# Side-chain replacements in an antibody Fv modelled against YcnE

The target is the monooxygenase YcnE from Bacillaceae.

Target sequence: MLVLHAFFKVDPNQREEYLGHARQVMEGSKAEEGCNSYHLYEDTLVPNAFVMVEEWKDAAALEYHFGTAHYKAFKEATVGMVVEPPQLVKYEVARKI

Starting Fv: VH: EVQLQESGPSLVKPSQTLSLTCSVTGDSKKSFQLSWIRKFPGNKLEYMGYISLSGKTYYHPSLKSRISITRDTSKNQHYLQLSSVTTEDTATYYCANDSRGYWGEGTLVTVSA VL: DIVLTQSPATLSVTPGDSVSLSCRASQSVEKYLHWYQQKSHESPRLLIKYATQLESGIPSRFSGSGSGTDFTLSINSVETEDFGMYFCQQRASKLLTFGGGTKLEIK

Computed backbone of the complex, before any changes:
Amino acid sequence: MLVLHAFFKVDPNQREEYLGHARQVMEGSKAEEGCNSYHLYEDTLVPNAFVMVEEWKDAAALEYHFGTAHYKAFKEATVGMVVEPPQLVKYEVARKI
Amino acid sequence: EVQLQESGPSLVKPSQTLSLTCSVTGDSKKSFQLSWIRKFPGNKLEYMGYISLSGKTYYHPSLKSRISITRDTSKNQHYLQLSSVTTEDTATYYCANDSRGYWGEGTLVTVSA
Amino acid sequence: DIVLTQSPATLSVTPGDSVSLSCRASQSVEKYLHWYQQKSHESPRLLIKYATQLESGIPSRFSGSGSGTDFTLSINSVETEDFGMYFCQQRASKLLTFGGGTKLEIK
Repeated sequence: MLVLHAFFKVDPNQREEYLGHARQVMEGSKAEEGCNSYHLYEDTLVPNAFVMVEEWKDAAALEYHFGTAHYKAFKEATVGMVVEPPQLVKYEVARKI
Repeated sequence: EVQLQESGPSLVKPSQTLSLTCSVTGDSKKSFQLSWIRKFPGNKLEYMGYISLSGKTYYHPSLKSRISITRDTSKNQHYLQLSSVTTEDTATYYCANDSRGYWGEGTLVTVSA
Repeated sequence: DIVLTQSPATLSVTPGDSVSLSCRASQSVEKYLHWYQQKSHESPRLLIKYATQLESGIPSRFSGSGSGTDFTLSINSVETEDFGMYFCQQRASKLLTFGGGTKLEIK
């Protein structure tokens, strides 16, 4: 089981468009068989600092996700909205208690 | 690929309302964020405002009492209205997609008696 | 308003020269700065996003650097198609502003 955190620093003037695209990728990703959960959160102290918190069945499920049309569409649509490339942090879960 | 084209009158009298249309083609999605920018004589650029994907608007504070940005998603058209114009509003007006860096060709509007 | 000051106002060069264009902000804009090119009778073309990110389809002779208040657009070996106006734009606030421009012209 893998947990992925993807961090985004979004241009203040692109917030609404970014959230629209984020909604679309969340809908597509939640429909994938290998997706356990997929949610977007915002830092309450730092406006427009977002994290996508994702849980994937295994590495094969995550690899499949990166090849989907909804992931590629999100990445393409949001490249002009972030101040730096999104930071991805991946965790291999030893145990869920 | 998205294509943007401005249209409207090239001459407007002082105190009238300037009205422009931006036609959007080449996008299979019927809605996207659109900005209006103008370039004054002397190459000064001014960001006027935008309408978001959800239809929310933001206007430059100096224009807030005179500007309206609207859209018709069924026609893929966006509209700029600027009321009570003066000769200082003479400029080339552009519509643009900020996230993609696409700009229309621009249209020169002269405000003259 | 965040004021962007571009220098020089005009830069006269011969093709093959390497040049740098300056943009200074009146307060920090972090990396929220874009560079545009506008040739005569054309619409602006986005060159550099967020200070350093080269836009797709822009030649690699263009590069951007800086953060905070001081930004530079560099052109390595200027070509004849590069002559025109160059503008910086800040996006750190909802009140977006542009610099006054630098005209790049043939000697």

The site combines helical surface with neighbouring loops. In the starting model, the light chain (VL) meets the target around K9, D11, P12, N13 and G80 to V83, while the heavy chain (VH) meets N13, E16 and E17. Binder residues are marked VH or VL, unmarked residues belong to the target, and numbering runs sequentially along each chain.

None of these binders has been made or assayed, and all structures and binding effects are computed. Each round modifies the current lead, the best design so far, and is compared with it.

## Round 1: VL K31F

With VL K31F, the binder is predicted to bind worse than the current lead. The lysine only grazes V83, and the phenylalanine variant cannot be placed reliably on the target. So slight a contact does not explain the loss.

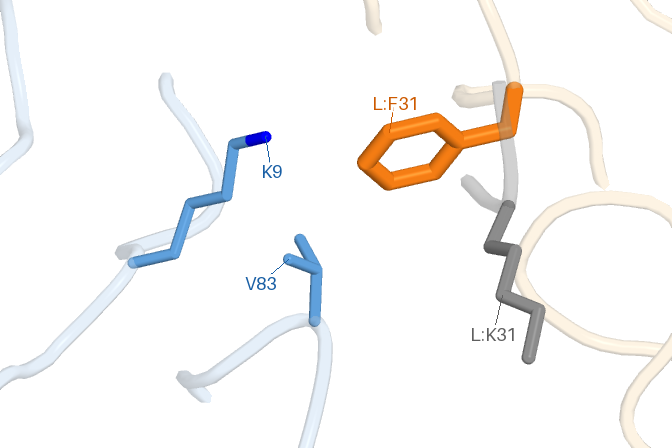
VL K31F near K9 and V83, with the old side chain gray, the new one orange and target residues blue. Only one of the repeated predictions is pictured each time, with dashes for its possible hydrogen bonds; the discussion ignores those that don't recur across predictions.

## Round 2: VH S54F

Predicted binding after VH S54F is on par with that of the current lead. The serine brushes E16, whereas the larger ring rests against E16 and G20. The added contact brings no clear benefit, and the serine stays.

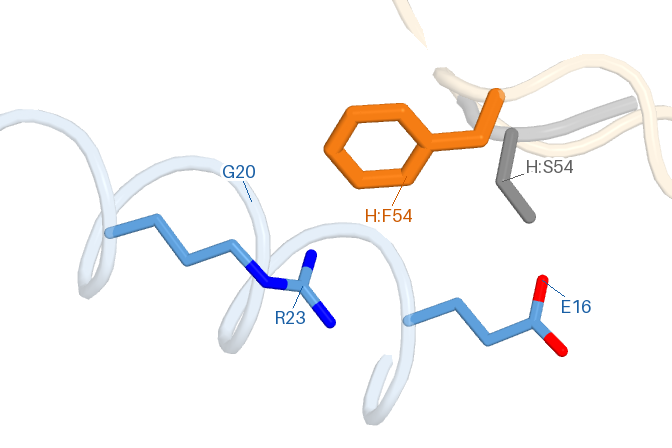
VH S54F near E16, G20 and R23.

## Round 3: VH Q33T + VL Y32E + VL S93Q

The VH Q33T + VL Y32E + VL S93Q variant is computed to bind worse, and its position on the target is uncertain. In the lead, VH Q33 and VL S93 hydrogen-bond to N13, and VL Y32 lies against K9, D11, P12 and V83. A glutamate there might repel D11, although the three effects cannot be separated.

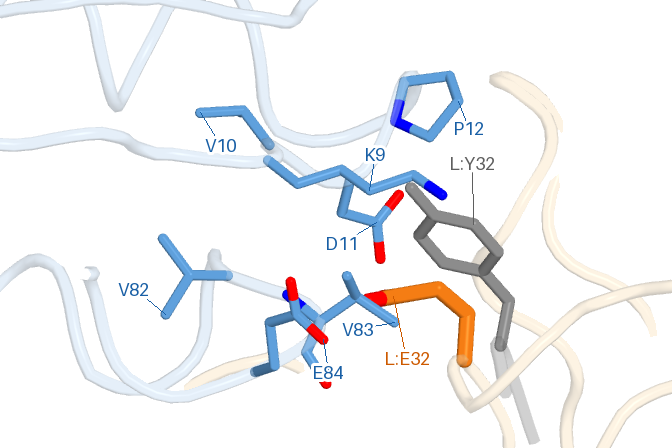
VL Y32E overlaid on the earlier pose, near K9, D11, P12 and V83.

## Round 4: VL Q53W

For VL Q53W, the predicted consequence is a loss of binding. The glutamine hydrogen-bonds to the backbone of V83, while the variant has no dependable pose. A bulky, rigid indole probably cannot reproduce the bond made by the flexible amide.

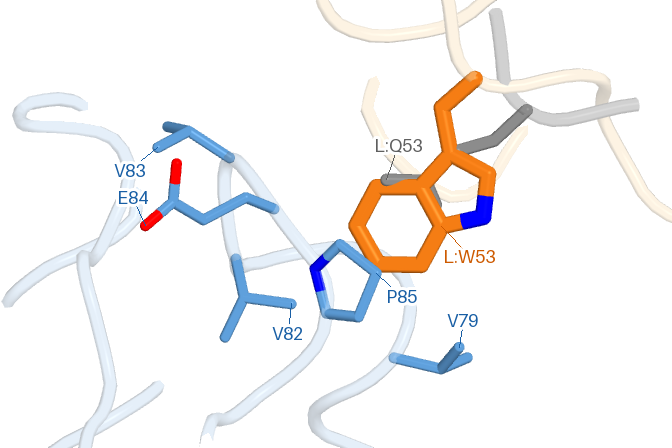
VL Q53W near V82, V83 and E84.

## Round 5: VH Y50V + VH D98S + VL A92G

The VH Y50V + VH D98S + VL A92G variant is expected to bind less avidly than the current lead, and no clear complex emerges. VH Y50 and VL A92 only skim N13 and P12, respectively, and VH D98 has no steady partner. These marginal contacts leave the result unexplained.

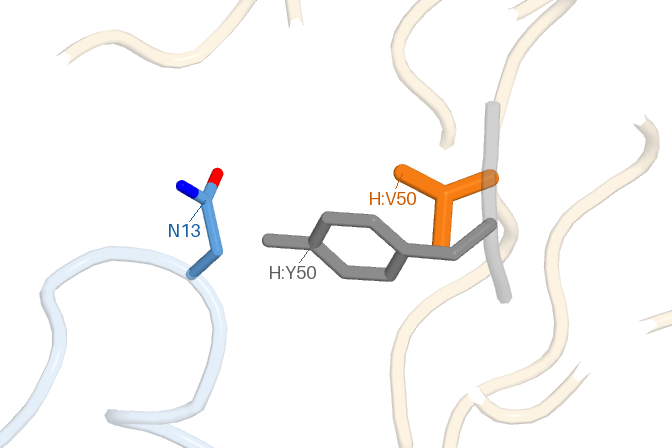
VH Y50V near N13.

## Round 6: VH S99A

If VH S99A is introduced, the binder is predicted to bind equally well. The serine lightly touches Q14 and G80, and the alanine sits against Q14. The hydroxyl appears dispensable, but the lead is unchanged.

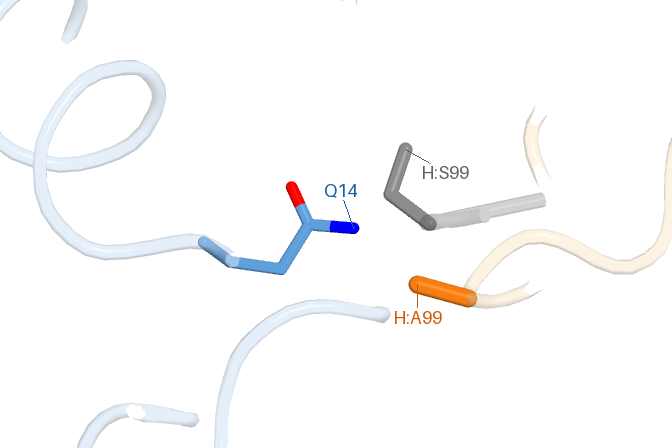
VH S99A near Q14, with the old binder overlaid on the new pose.

## Round 7: VH D98T

Modelled binding after VH D98T is about level with that of the current lead. Neither residue contacts the target steadily, which may be why removing the charge matters little here. A backbone hydrogen bond appears between VH S54 and E16, but the replacement is not retained.

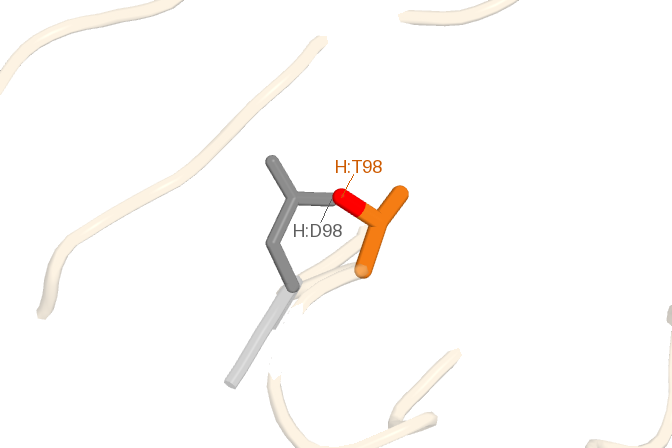
VH D98T, with the old binder overlaid on the new pose and no target residue close enough to draw.

## Round 8: VH S52Y + VH K56N + VL Y32F

The VH S52Y + VH K56N + VL Y32F variant is judged worse in predicted binding, and its pose is unresolved. In the lead, VH S52 rests on E16 and VH K56 just reaches it. Crowding at E16, loss of a nearby positive charge or removal of the VL Y32 hydroxyl could each contribute.

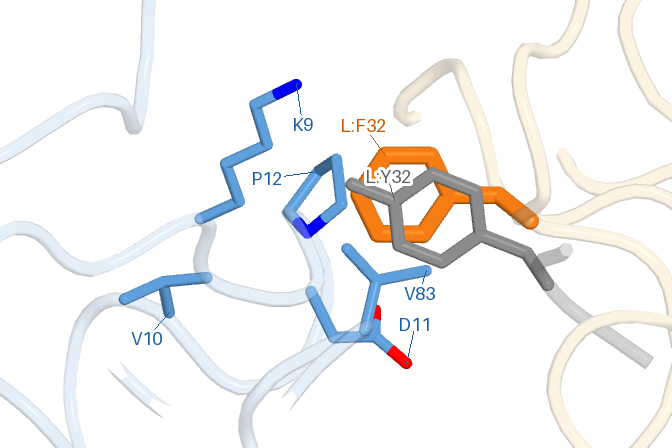
VL Y32F near K9, D11, P12 and V83.

## Round 9: VH R100L + VL Y32I + VL S93H

VH R100L + VL Y32I + VL S93H brings a predicted loss of binding, with no reliable placement. The replacements remove a positive charge at the fringe of E76 and A77, exchange the flat ring beside P12 for a branched chain, and enlarge a residue whose backbone bonds to N13. No single cause is isolated.

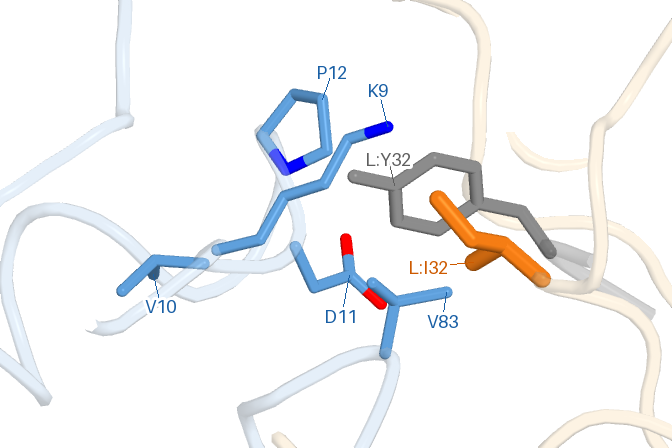
VL Y32I overlaid on the earlier pose, near K9, D11, P12 and V83.

## Round 10: VH Q33Y + VL Q53W + VL R91V

The VH Q33Y + VL Q53W + VL R91V variant is expected to bind less tightly than the current lead and adopts no convincing pose. Valine cannot form the salt bridge that VL R91 makes with D11, and VH Q33Y disturbs a partner of the N13 backbone. VL Q53W is unfavorable alone, so the cost of the other two is unknown.

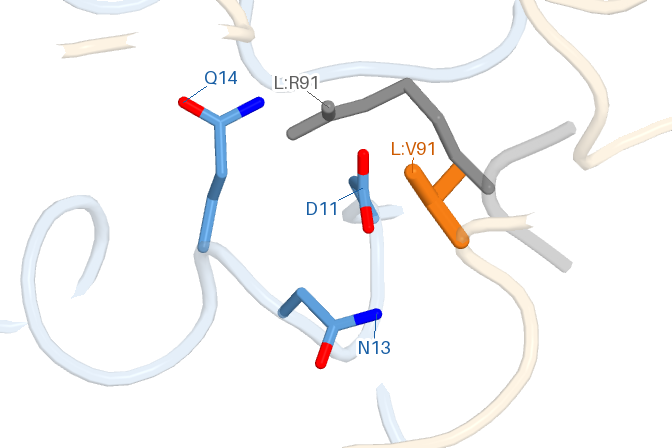
VL R91V near D11, N13 and Q14.

## Round 11: VH S52P + VL Y32H + VL Y50T

With VH S52P + VL Y32H + VL Y50T, the binder is predicted to bind worse, and its docking is uncertain. VL Y50 hydrogen-bonds to D11 and the G80 backbone while covering V82 and V83, a span that threonine is probably too short to match. The smaller ring at VL 32 and the proline beside E16 may also matter.

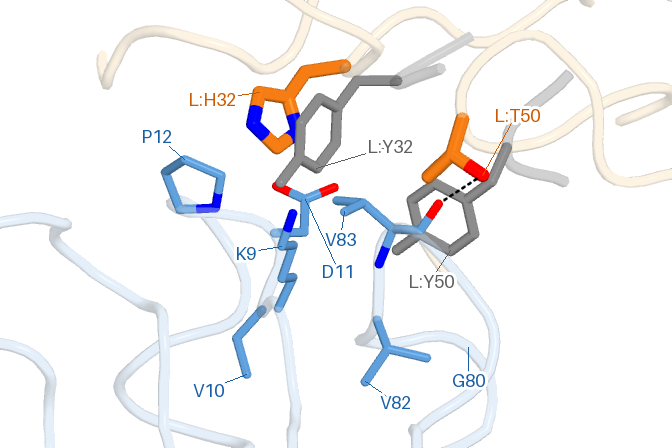
VL Y32H + VL Y50T near D11, P12, G80, V82 and V83.

## Round 12: VL Y32A

Computed binding after VL Y32A is worse than that of the current lead, and the complex is poorly defined. Here the tyrosine is changed alone. A methyl group cannot cover K9, D11, P12 and V83, which suggests that the broad side chain helps seat the light chain.

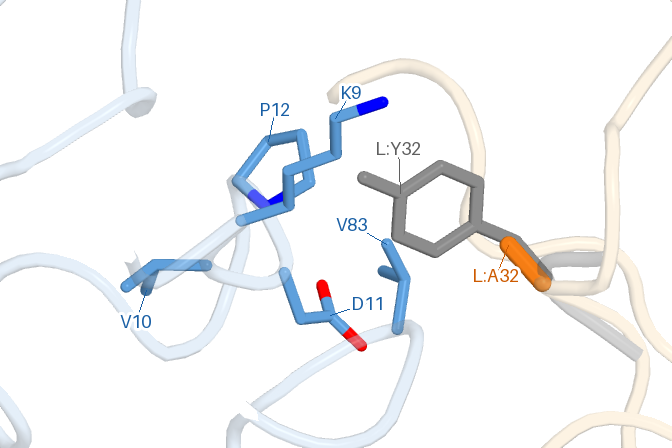
VL Y32A near K9, D11, P12 and V83.

## Round 13: VL L96I

The VL L96I variant is judged better in predicted binding and becomes the current lead. Leucine and isoleucine both lie against N13. Moving the branch point may improve the local fit, but the contacts themselves show no reason for the gain.

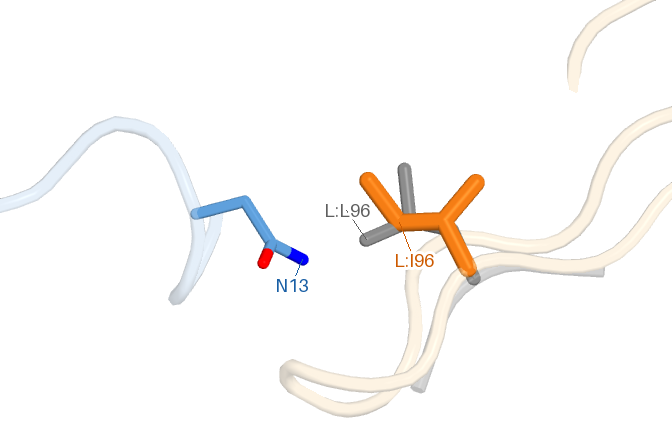
VL L96I near N13.

## Round 14: VH D98T

On the new lead, VH D98T gives a predicted loss of binding. The aspartate now grazes Q14, whereas threonine has no steady contact. VH Y50 also loses its hydrogen bond and close contact with N13, and VL Y50 parts from M81. Since the same replacement is neutral in round 7, its effect seems indirect and dependent on context. The aspartate stays.

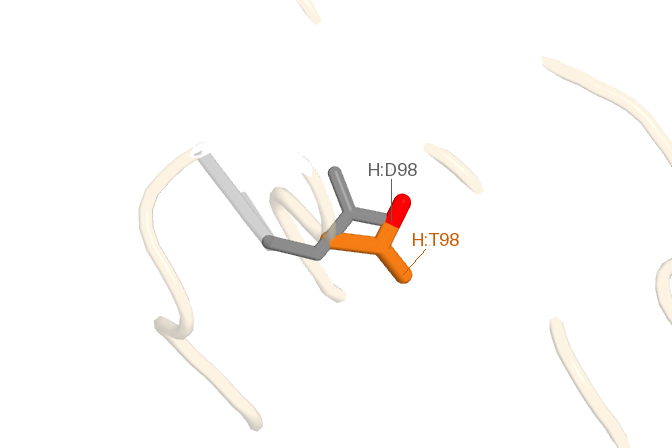
VH D98T, with the old binder overlaid on the new pose and no target residue within drawing range.

## Round 15: VH L53S + VH S54F + VL A92L

The VH L53S + VH S54F + VL A92L variant is expected to bind more avidly than the current lead and replaces it. Where VH L53 merely leans on E17, serine offers it side-chain and backbone hydrogen bonds. VH 54 gives up a hydrogen bond to E16 and lays its ring across E17, G20, H21 and Q24. G20 has no side chain, which plausibly leaves room on the helix. VL 92 still only brushes P12.

Elsewhere, VH K30 gains a salt bridge with E76 and VH D98 a hydrogen bond to Q14, while VH Y50 loses its bond to N13. VH S54F is neutral alone in round 2, so the ring may need its new neighbours, but the credit belongs to the set.

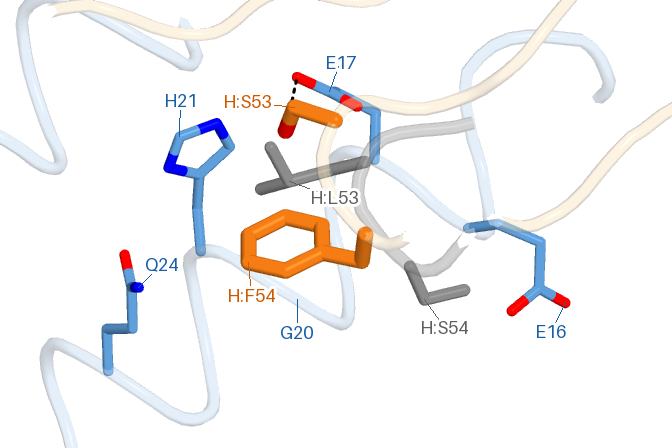
VH L53S + VH S54F near E16, E17, G20, H21 and Q24, with the old binder overlaid on the new pose.

## Round 16: VH Q33R + VH S52N + VH D98T

If VH Q33R + VH S52N + VH D98T is introduced, the binder is predicted to bind better, and all three are carried forward. The arginine keeps the glutamine's hydrogen bond to the N13 backbone, adds bonds to N13 and Q14, and forms a salt bridge with E17. A long, cationic hydrogen-bond donor suits this cluster of amides and a carboxylate. VH N52 settles against E17, which the serine scarcely reaches, and VH S53 gains a bond to H21.

VH T98 loses the aspartate's bond to Q14. The VH K30 salt bridge with E76 also disappears, as do the contacts of VH Y50 with N13 and VH K56 with E16. The arginine is a plausible source of the gain, though it is never tried alone.

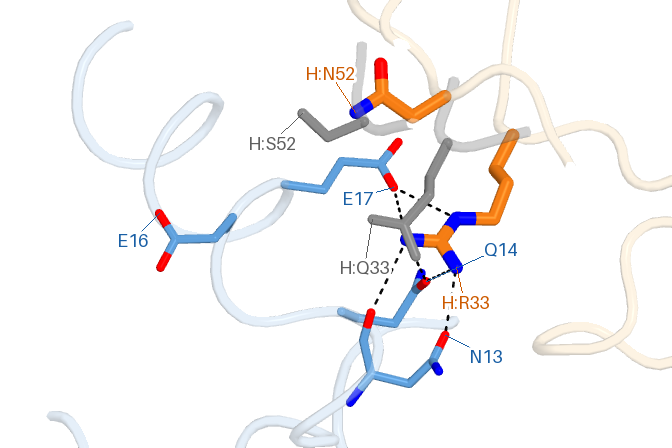
VH Q33R + VH S52N near N13, Q14, E16 and E17.

## Round 17: VH S53L + VH F54S + VL L92Q

Predicted binding after VH S53L + VH F54S + VL L92Q is far worse than that of the current lead, and no trustworthy pose remains. The VH reversions remove the hydroxyl that bonds to E17 and H21 and the ring that covers the helix. VL L92 has little contact with P12, so the VH pair is the likelier cause, although the glutamine may contribute.

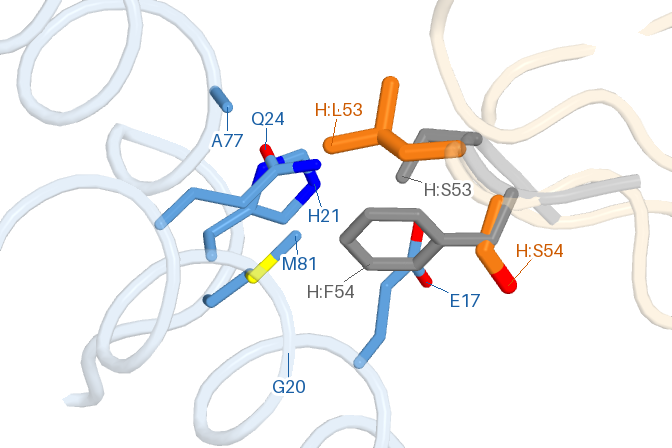
VH S53L + VH F54S overlaid on the earlier pose, near E17, G20, H21 and Q24.

## The final design and the target's preferences

The best design is that of round 16, carrying VH Q33R + S52N + L53S + S54F + D98T and VL A92L + L96I. It is predicted to bind far better than the starting Fv, with moderate confidence in the modelled interface.

Final Fv: VH: EVQLQESGPSLVKPSQTLSLTCSVTGDSKKSFRLSWIRKFPGNKLEYMGYINSFGKTYYHPSLKSRISITRDTSKNQHYLQLSSVTTEDTATYYCANTSRGYWGEGTLVTVSA VL: DIVLTQSPATLSVTPGDSVSLSCRASQSVEKYLHWYQQKSHESPRLLIKYATQLESGIPSRFSGSGSGTDFTLSINSVETEDFGMYFCQQRLSKLITFGGGTKLEIK

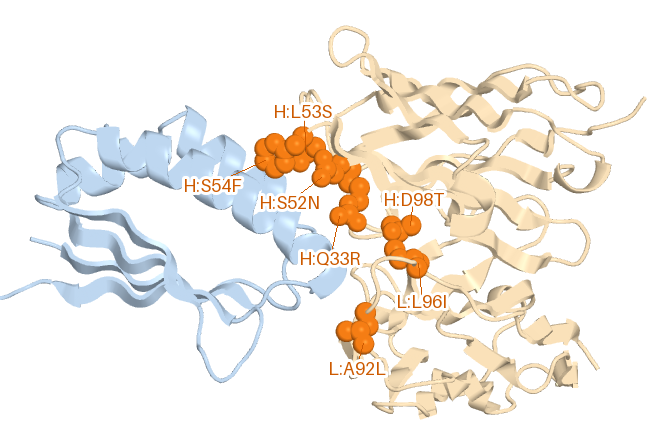
The final complex, with the target pale blue, the binder pale orange and side chains that differ from the start as orange spheres.

Along the helix, the predictions favor arginine at VH 33 for N13, Q14 and E17, asparagine at VH 52 against E17, a small hydroxyl at VH 53 for E17 and H21, and an aromatic ring at VH 54 over G20. The evidence supports these residues in combination.

Around the loops, they favor keeping VL Y32 against P12, VL Y50 against D11 and V83, and VL Q53 bonded to the V83 backbone. VL R91 pairs with D11, the VL S93 backbone bonds to N13, and isoleucine is preferred to leucine at VL 96. VH R100 pairs with E76, although VH D27 leaves a like charge close by.

The models argue against truncating VL Y32, placing bulky aromatics at VL 31 or VL 53, and undoing the VH 53 and VH 54 pair. Overall, they favor positive charges facing the target's carboxylates, hydrogen-bond partners for its amides and backbone, and rings over P12, G20 and V83.